Changing a nanobody against CheW

The target is the purine-binding chemotaxis protein CheW from a Planctomycetota bacterium.

Target sequence: MTETTSRICTFRVNGLLLGLKVSDVQEVVKSQHITPVPLAPPIVLGLVNLRGLVLPAVNLKWRIGLQSTENDCGIHVVLRHGTELISLPVDSIEDVVTLDNHRRANPPENLHLSLRDACAAAWDLGNQLLLELDPERLIRQRDSENT

Starting nanobody, numbered sequentially along the chain: QVQLVESGGGLVQAGDSLRLSCAASGRTFSYDIDGWFRQALGKEREFVAVIALRNGATYYTDSVKGRFTISRDNAKNTVYLQMNSLKPEDTAVYYCARLAFSSGGGGFYFNLKLYWGQGTQVTVSS

This is the structural model for those sequences.
């Protein structure tokens, strides 16, 4: 069977329209508190407690080359990657969209390097561009680091 | 991969001291952060103390400052929590944790993983 569509959970970070495949999203939490981990490198904002399970909160803005903001409570998209759960703070949650896979494209070459490095795909919605993030690249970088 | 094993918990009286140990096995990277967290019954797990492997810097939650000391023996790959002047509110399961990273050259890269020990119970009676 060939998949003809993808379902993408969409959200905003600093005005950018970003997304993750719904299959990579565990859940969205509207008022998630972050427990700080002082001395952690910038990629880590701290820890979150999801019904007793402790998982890292990744500094998504820092990861994709944006100015980070300090906020210890807000909207989080909880990402599944392998056996790990990772919490991603976002500015706002938007719709789940169903997109035709024939419209799936490579990320634009002119994106800022850190953002492009984190993207799996781009989707032209007509009035704006949706950037689909790669879960693997959010928490680690591939060996080809000159891109 | 990293494995963490805590020891040293127990039942003590208020005002007593205890020393927790966390033996780590596996890889260690300069950006790693070792720490102690605790979870009291019915509460969320909270940070207690952390130590940065790169320079030995430490940081403590306010309620334990001046009473608890985190330290590390690099040769034994072991982190300690010396707990003095214990109070009933320190009663919790204490977890050793390692926030593991790697970093590369001129770009951004890392291998982010959070490792936990099994926990050791500390009970402080009044």
């Amino acid at each position: 069977m060939t998949e003809t569509t993808s379902r993408i959970c969409t959200f905003r970070v600093n005005g950018l329209l970003l997304g993750l495949k719904v299959s990579d999203v565990q859940e969205v939490v509207k008022s998630q508190h972050i427990t700080p981990v002082p001395l952690a490198p910038p990629i880590v904002l701290g820890l979150v407690n999801l019904r007793g399970l402790v998982l890292p909160a990744v500094n998504l803005k820092w990861r994709i080359g944006l100015q980070s903001t300090e906020n210890d409570c807000g909207i989080h998209v909880v990402l599944r990657h392998g056996t790990e759960l990772i919490s991603l703070p976002v500015d706002s949650i938007e719709d789940v969209v169903t997109l035709d896979n024939h419209r799936r494209a490579n990320p634009p070459e002119n994106l800022h390097l850190s953002l492009r490095d984190a993207c799996a795909a781009a989707w032209d919605l007509g009035n704006q561009l949706l950037l689909e993030l790669d879960p693997e690249r959010l928490i680690r970088q591939r060996d080809s680091e000159n891109t | 991969q990293v494995q963490l094993v805590e020891s040293g918990g127990g039942l003590v009286q208020a005002g007593d001291s205890l020393r927790l140990s966390c033996a780590a096995s596996g890889r260690t990277f300069s950006y790693d952060i070792d720490g102690w967290f605790r979870q009291a019954l019915g509460k969320e797990r909270e940070f207690v103390a952390v130590i940065a492997l790169r320079n030995g810097a430490t940081y403590y939650t306010d309620s334990v400052k001046g009473r608890f000391t985190i330290s590390r023996d690099n040769a034994k790959n072991t982190v300690y929590l010396q707990m003095n002047s214990l109070k009933p509110e320190d009663t919790a399961v204490y977890y050793c944790a390692r926030l593991a990273f790697s970093s590369g050259g001129g770009g951004f890269y890392f291998n982010l993983k959070l490792y936990w020990g099994q926990g050791t119970q500390v009970t402080v009676s009044s």

All structures and binding effects here are computed rather than measured, so they may be mistaken.

1. The first candidate changes Leu99 to Arg and Phe110 to Trp, both in the nanobody's CDR3 loop. Predicted binding is much weaker than for the starting design, which remains the template. Originally, Leu99 rests against the target's Val44 and Phe110 against its Arg140, but the candidate has no reliable pose to compare. Burying a charge beside valine could be costly, though the two changes cannot be judged separately.

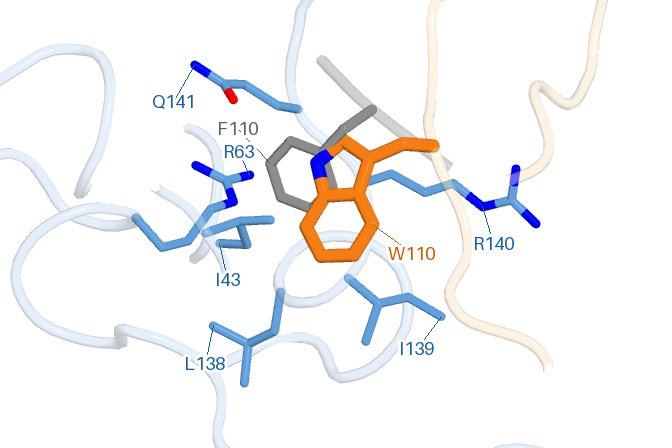
Phe110 to Trp near the target's Ile139, Arg140 and Gln141, with the old side chain gray, the new one orange and target residues blue. Dashes in these pictures mark polar contacts in a single prediction; the text follows the consensus of the predictions, so the two can differ.

2. With Tyr109 to Leu and Leu112 to Arg in CDR3, the modelled interaction gets far weaker, and the template stays. Tyr109 only grazes the target's Gln141, while Leu112 lies against its Val44. The candidate cannot be placed with confidence. Arginine may be a poor match for that nonpolar contact, but either change could be responsible.

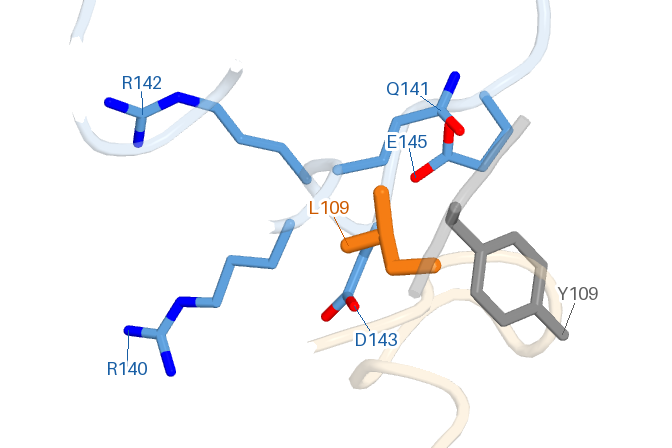
Tyr109 to Leu near the target's Arg140, Gln141 and Arg142, with the candidate laid onto the template's pose.

3. Changing Phe108 to Met in CDR3 leaves predicted binding about the same. Both the ring and the flexible methionine merely brush the target's Gln141, so there seems little to gain or lose. The template is kept.

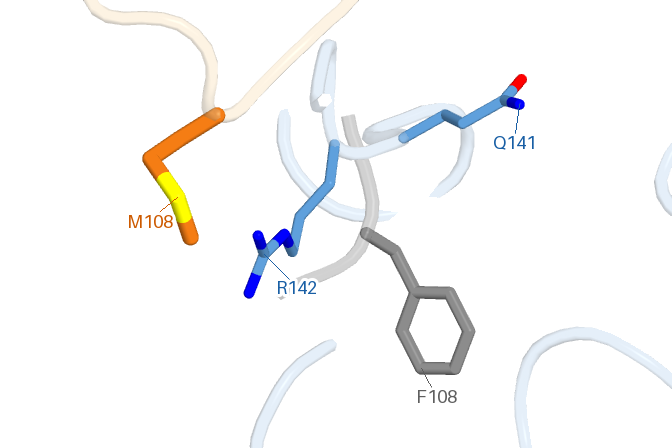
Phe108 to Met beside the target's Gln141 and Arg142, with the template laid onto the new pose.

4. Thr58 to Ile and Tyr59 to Phe, in CDR2, make no real difference to the modelled interaction and are not adopted. Position 58 stays at the fringe of the target's Leu39. Phe59 keeps tyrosine's contact with target Pro38 and adds Leu39, suggesting that the hydroxyl is dispensable. The binder's Phe108 and Tyr109 also meet target Asp143 and Arg140, respectively, without evident benefit.

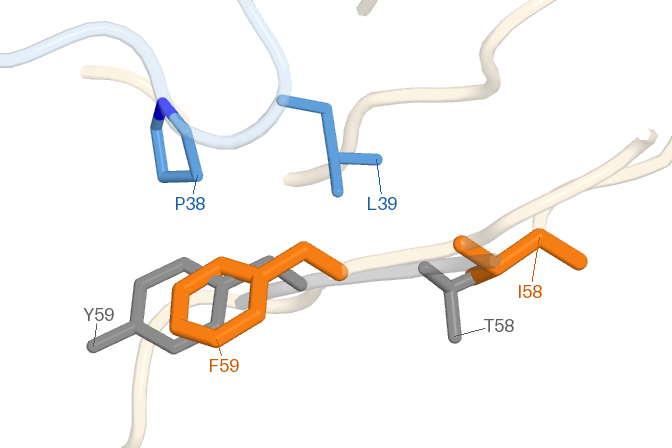
Thr58 to Ile and Tyr59 to Phe by the target's Pro38 and Leu39.

5. This candidate combines Phe101 to Thr with Phe108 to Trp in CDR3, and predicted binding holds roughly level. The smaller Thr101 retains the target's Pro41 but loses Ile43, while the larger Trp108 makes fuller contact with its Gln141. A loss and a gain may cancel, or neither may matter much. The template stands.

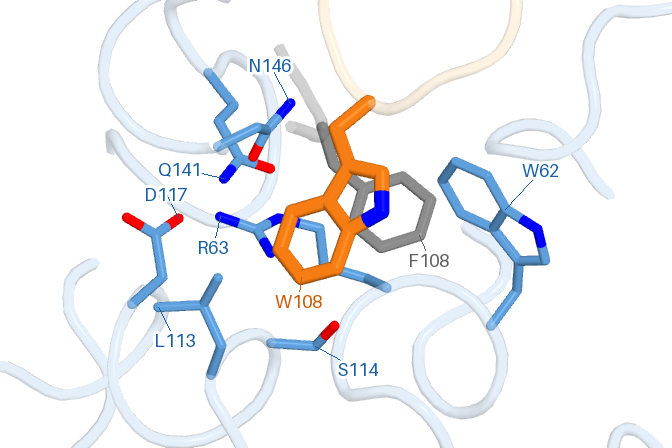
Phe108 to Trp, with target residues including Trp62, Arg63 and Gln141.

6. Ser30 to Arg in CDR1, together with Leu112 to Ile in CDR3, makes predicted binding stronger, and this candidate becomes the template. Neither residue at position 30 holds a lasting target contact here. Ile112 keeps leucine's contact with target Val44 and also reaches Ile43, while the binder's Val50 settles against target Pro38. A better nonpolar fit is plausible, although neither change is tested alone.

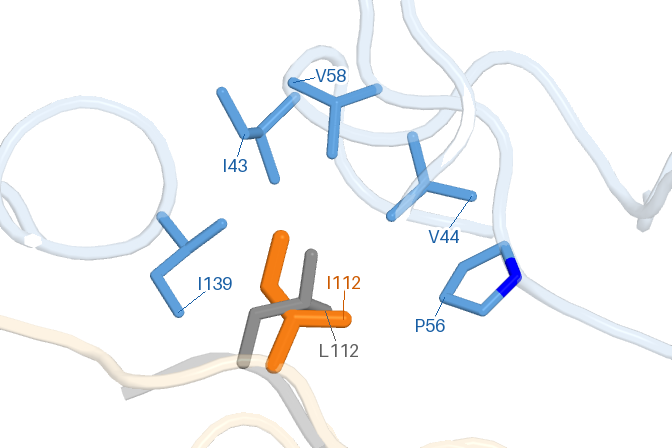
Leu112 to Ile among the target's Ile43, Val44, Pro56 and Ile139.

7. The modelled interaction is essentially unchanged by Ile33 to Leu in CDR1. Both isomers sit against the target's Leu39 and Ala40, which appear indifferent to where the side chain branches. The template keeps Ile33.

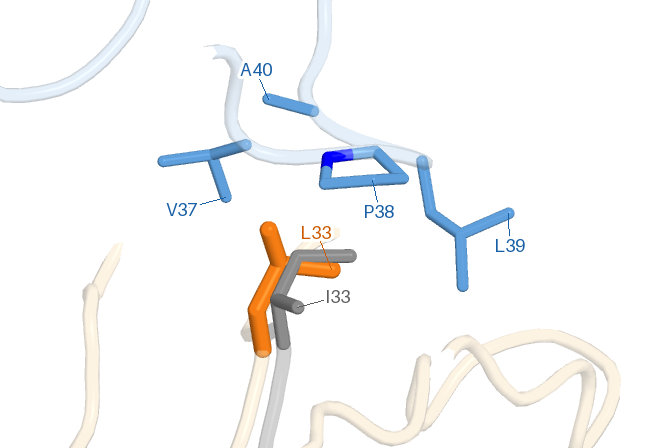
Ile33 to Leu next to the target's Leu39 and Ala40.

8. Ile33 to Leu returns with Ala57 to Ser in CDR2, and predicted binding stays much as it is. Leu33 preserves the contacts with target Leu39 and Ala40. Ser57 touches Leu39 more fully than alanine does, but a leucine side chain offers its hydroxyl no hydrogen-bond partner. Neither change carries forward.

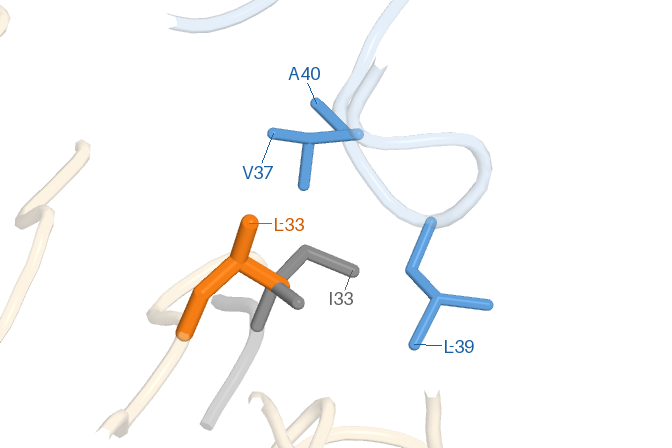
Ile33 to Leu with the target's Val37, Leu39 and Ala40.

9. Tyr59 to His leaves the modelled interaction at about the same strength. The template's tyrosine covers the target's Pro38 and Leu39, whereas the smaller, more polar histidine covers only Pro38. Every ring tried here keeps that proline contact, which may be the part that matters. Tyr59 stays.

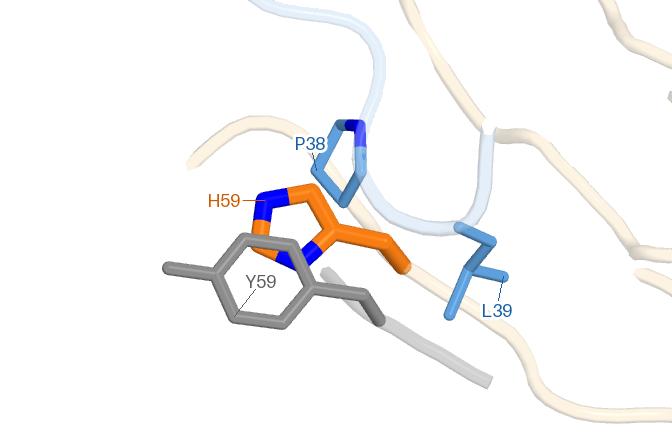
Tyr59 to His beside the target's Pro38 and Leu39.

10. Predicted binding shows no clear response to Ile33 to Val paired with Gly107 to Met in CDR3. The shorter Val33 trades firm contact with target Leu39 and Ala40 for light touches from Pro38 through Pro41. Met107 loses glycine's faint contact with target Asp143. These looser contacts carry no apparent cost, and the template is retained.

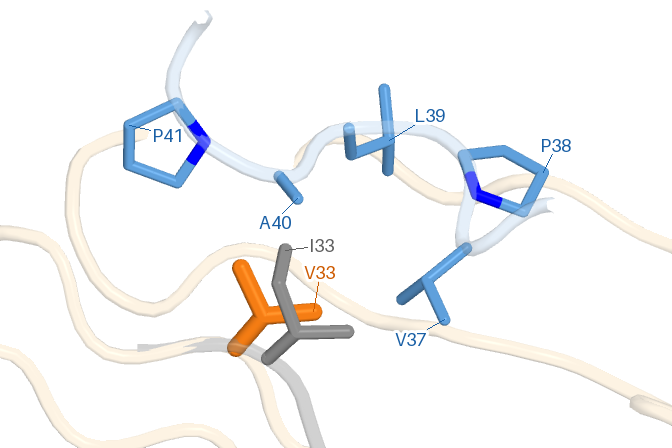
Ile33 to Val along the target's Val37 to Pro41.

11. Gly106 to His and Phe108 to Ser, both in CDR3, give similar predicted binding and are set aside. Position 106 has no persistent partner either way. Phe108 skims target Gln141 and Arg142, while Ser108 forms a hydrogen bond with Asp143, backbone to backbone. Elsewhere, the binder's Ile33 gains target Val37, its Phe47 shifts from Pro38 to Thr35, and its Val50 loses Pro38. The exchanges may simply balance.

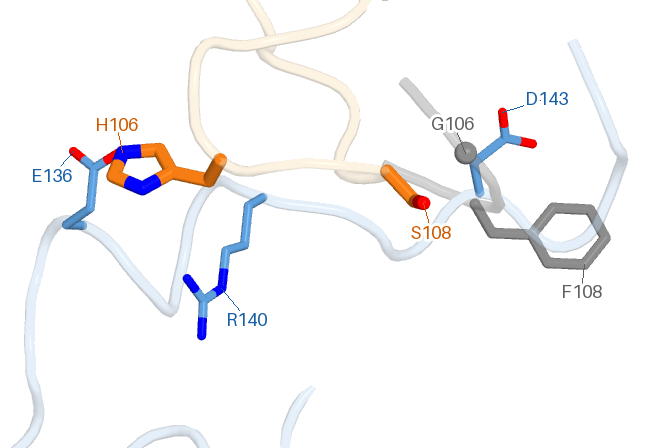
Gly106 to His and Phe108 to Ser near the target's Glu136, Arg140 and Asp143, with the template laid onto the new pose.

12. After Phe110 to Asp, the modelled interaction gets stronger, making this candidate the template. The phenylalanine only skirts the target's Ile139, Arg140 and Gln141, whereas aspartate sits against Arg140. A small, negative side chain may suit this positive neighbor better than a bulky ring, although no salt bridge is seen.

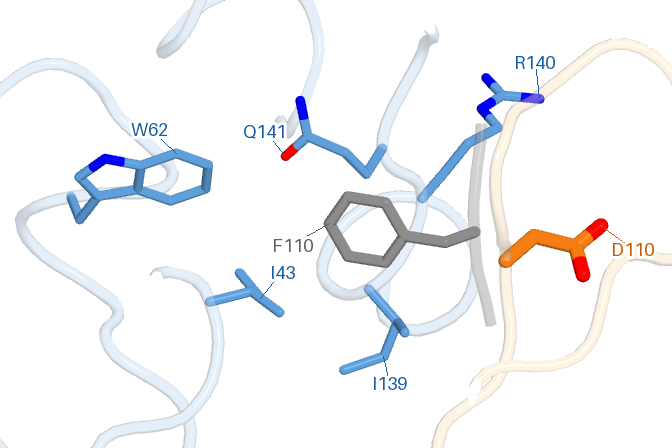
Phe110 to Asp near the target's Ile139, Arg140 and Gln141.

13. Tyr109 to Ile yields stronger predicted binding and is carried forward. By now Tyr109 contacts target Ile43 and Gln141, with a hydrogen bond between its backbone and that of Gln141. Ile109 gives up Ile43 but preserves the rest. The binder's Tyr31 gains contact with target Asp143, hydrogen-bonding to it and to the backbone of Ser144, while Asp110 leaves Arg140. Isoleucine favors an extended backbone, so it may support this strand-like pairing and let neighboring residues settle.

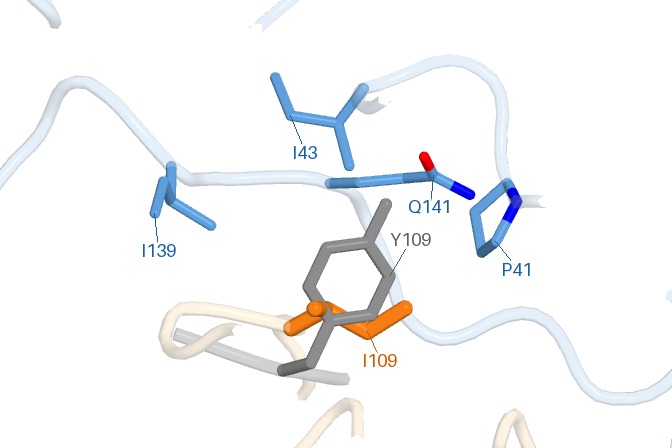
Tyr109 to Ile among the target's Pro41, Ile43, Ile139 and Gln141.

14. With Asn111 to Leu and Leu114 to Phe in CDR3, the modelled interaction gets stronger, and both changes enter the template. Asn111 has only glancing contact with target His81 and Ile139. Leu111 nestles against Val44, Pro56 and Ile139 and forms a backbone hydrogen bond with Ile139. Phe114 keeps leucine's contact with target Leu47 and exchanges Val54 for Val37, Leu55 and Pro56. The binder's Leu99 gains target Val44 and its Ile109 gains Asp143, while its Ile112 loses Val44 and Pro56 and its Arg30 loses Glu145. Fuller burial of nonpolar surface probably helps, but the credit cannot be divided between the changes.

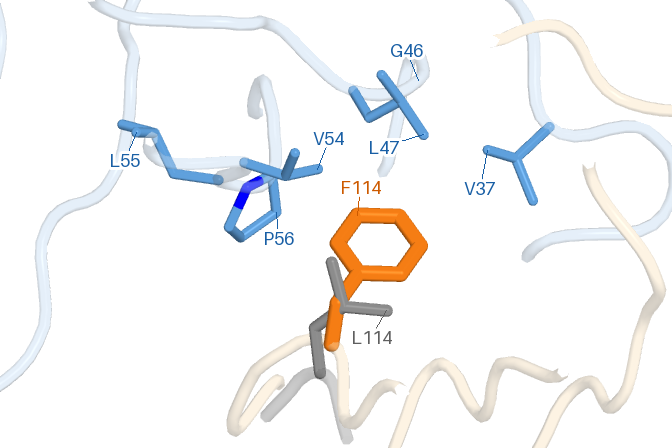
Leu114 to Phe amid the target's Val37, Leu47, Val54, Leu55 and Pro56.

15. Leu99 to Tyr makes predicted binding much weaker, so the template keeps leucine. Leu99 lies against the target's Val44, whereas tyrosine meets Val37 and Ala40 instead. The binder's Phe114 picks up Val44, but its Tyr31 and Ile109 lose target Pro41, and its Ala52 loses Leu39. The ring may be too large here, disturbing the surrounding fit. Arginine, in the first candidate, is also larger and more polar than leucine.

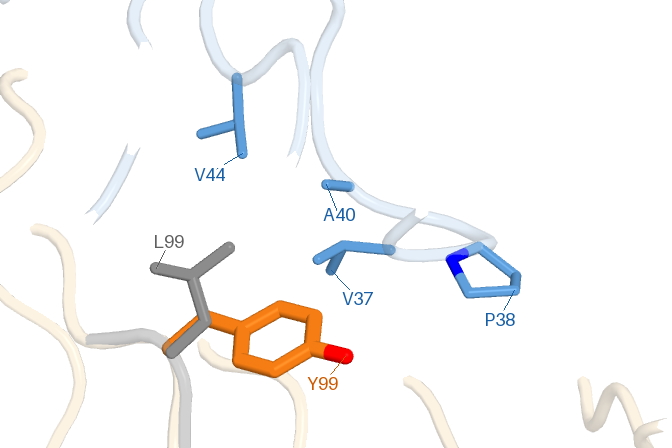
Leu99 to Tyr near the target's Val37, Pro38, Ala40 and Val44.

Candidate 14 is the best overall, with a confidently modelled interface and far stronger predicted binding than the start. It carries Ser30 to Arg, Tyr109 to Ile, Phe110 to Asp, Asn111 to Leu, Leu112 to Ile and Leu114 to Phe.

Its sequence is: QVQLVESGGGLVQAGDSLRLSCAASGRTFRYDIDGWFRQALGKEREFVAVIALRNGATYYTDSVKGRFTISRDNAKNTVYLQMNSLKPEDTAVYYCARLAFSSGGGGFIDLIKFYWGQGTQVTVSS

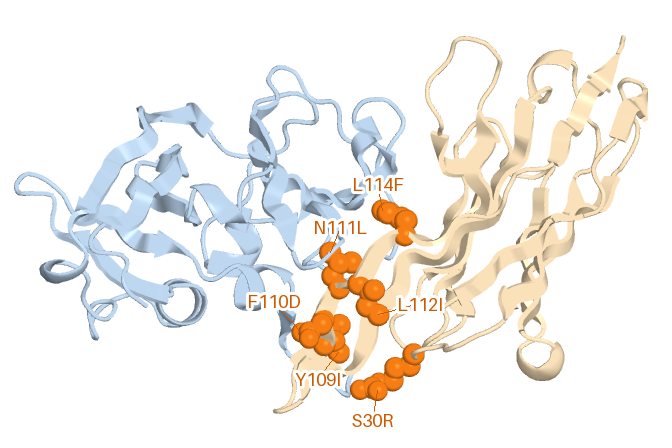
The whole final complex, with the target pale blue, the binder pale orange and the side chains that differ from the start as orange spheres.

The predictions favor a binder that covers CheW's nonpolar surface with well-fitted hydrophobic side chains. The binder's Leu99, Leu111 and Phe114, with framework Phe37 and Trp116, share the patch around target Val37, Val44, Leu47 and Pro56. Its Ile33, Val50 and Tyr59 cover target Pro38 to Ala40, where modest nonpolar side chains at 33 and various rings at 59 are tolerated.

At the polar edge, the models favor CDR3 running along the target's backbone, with binder Gly107, Ile109 and Leu111 hydrogen-bonding to Asp143, Gln141 and Ile139, respectively. Isoleucine is preferred to tyrosine at 109, and aspartate to phenylalanine at 110, while 108 accepts varied side chains. The binder's Tyr31 hydrogen-bonds to target Asp143, and its Arg30 and Lys113 form salt bridges with target Asp143 and Glu84. The clearest thing to avoid is a large, polar side chain at binder position 99. Arginine at 112 is also suspect, though it is never tried alone.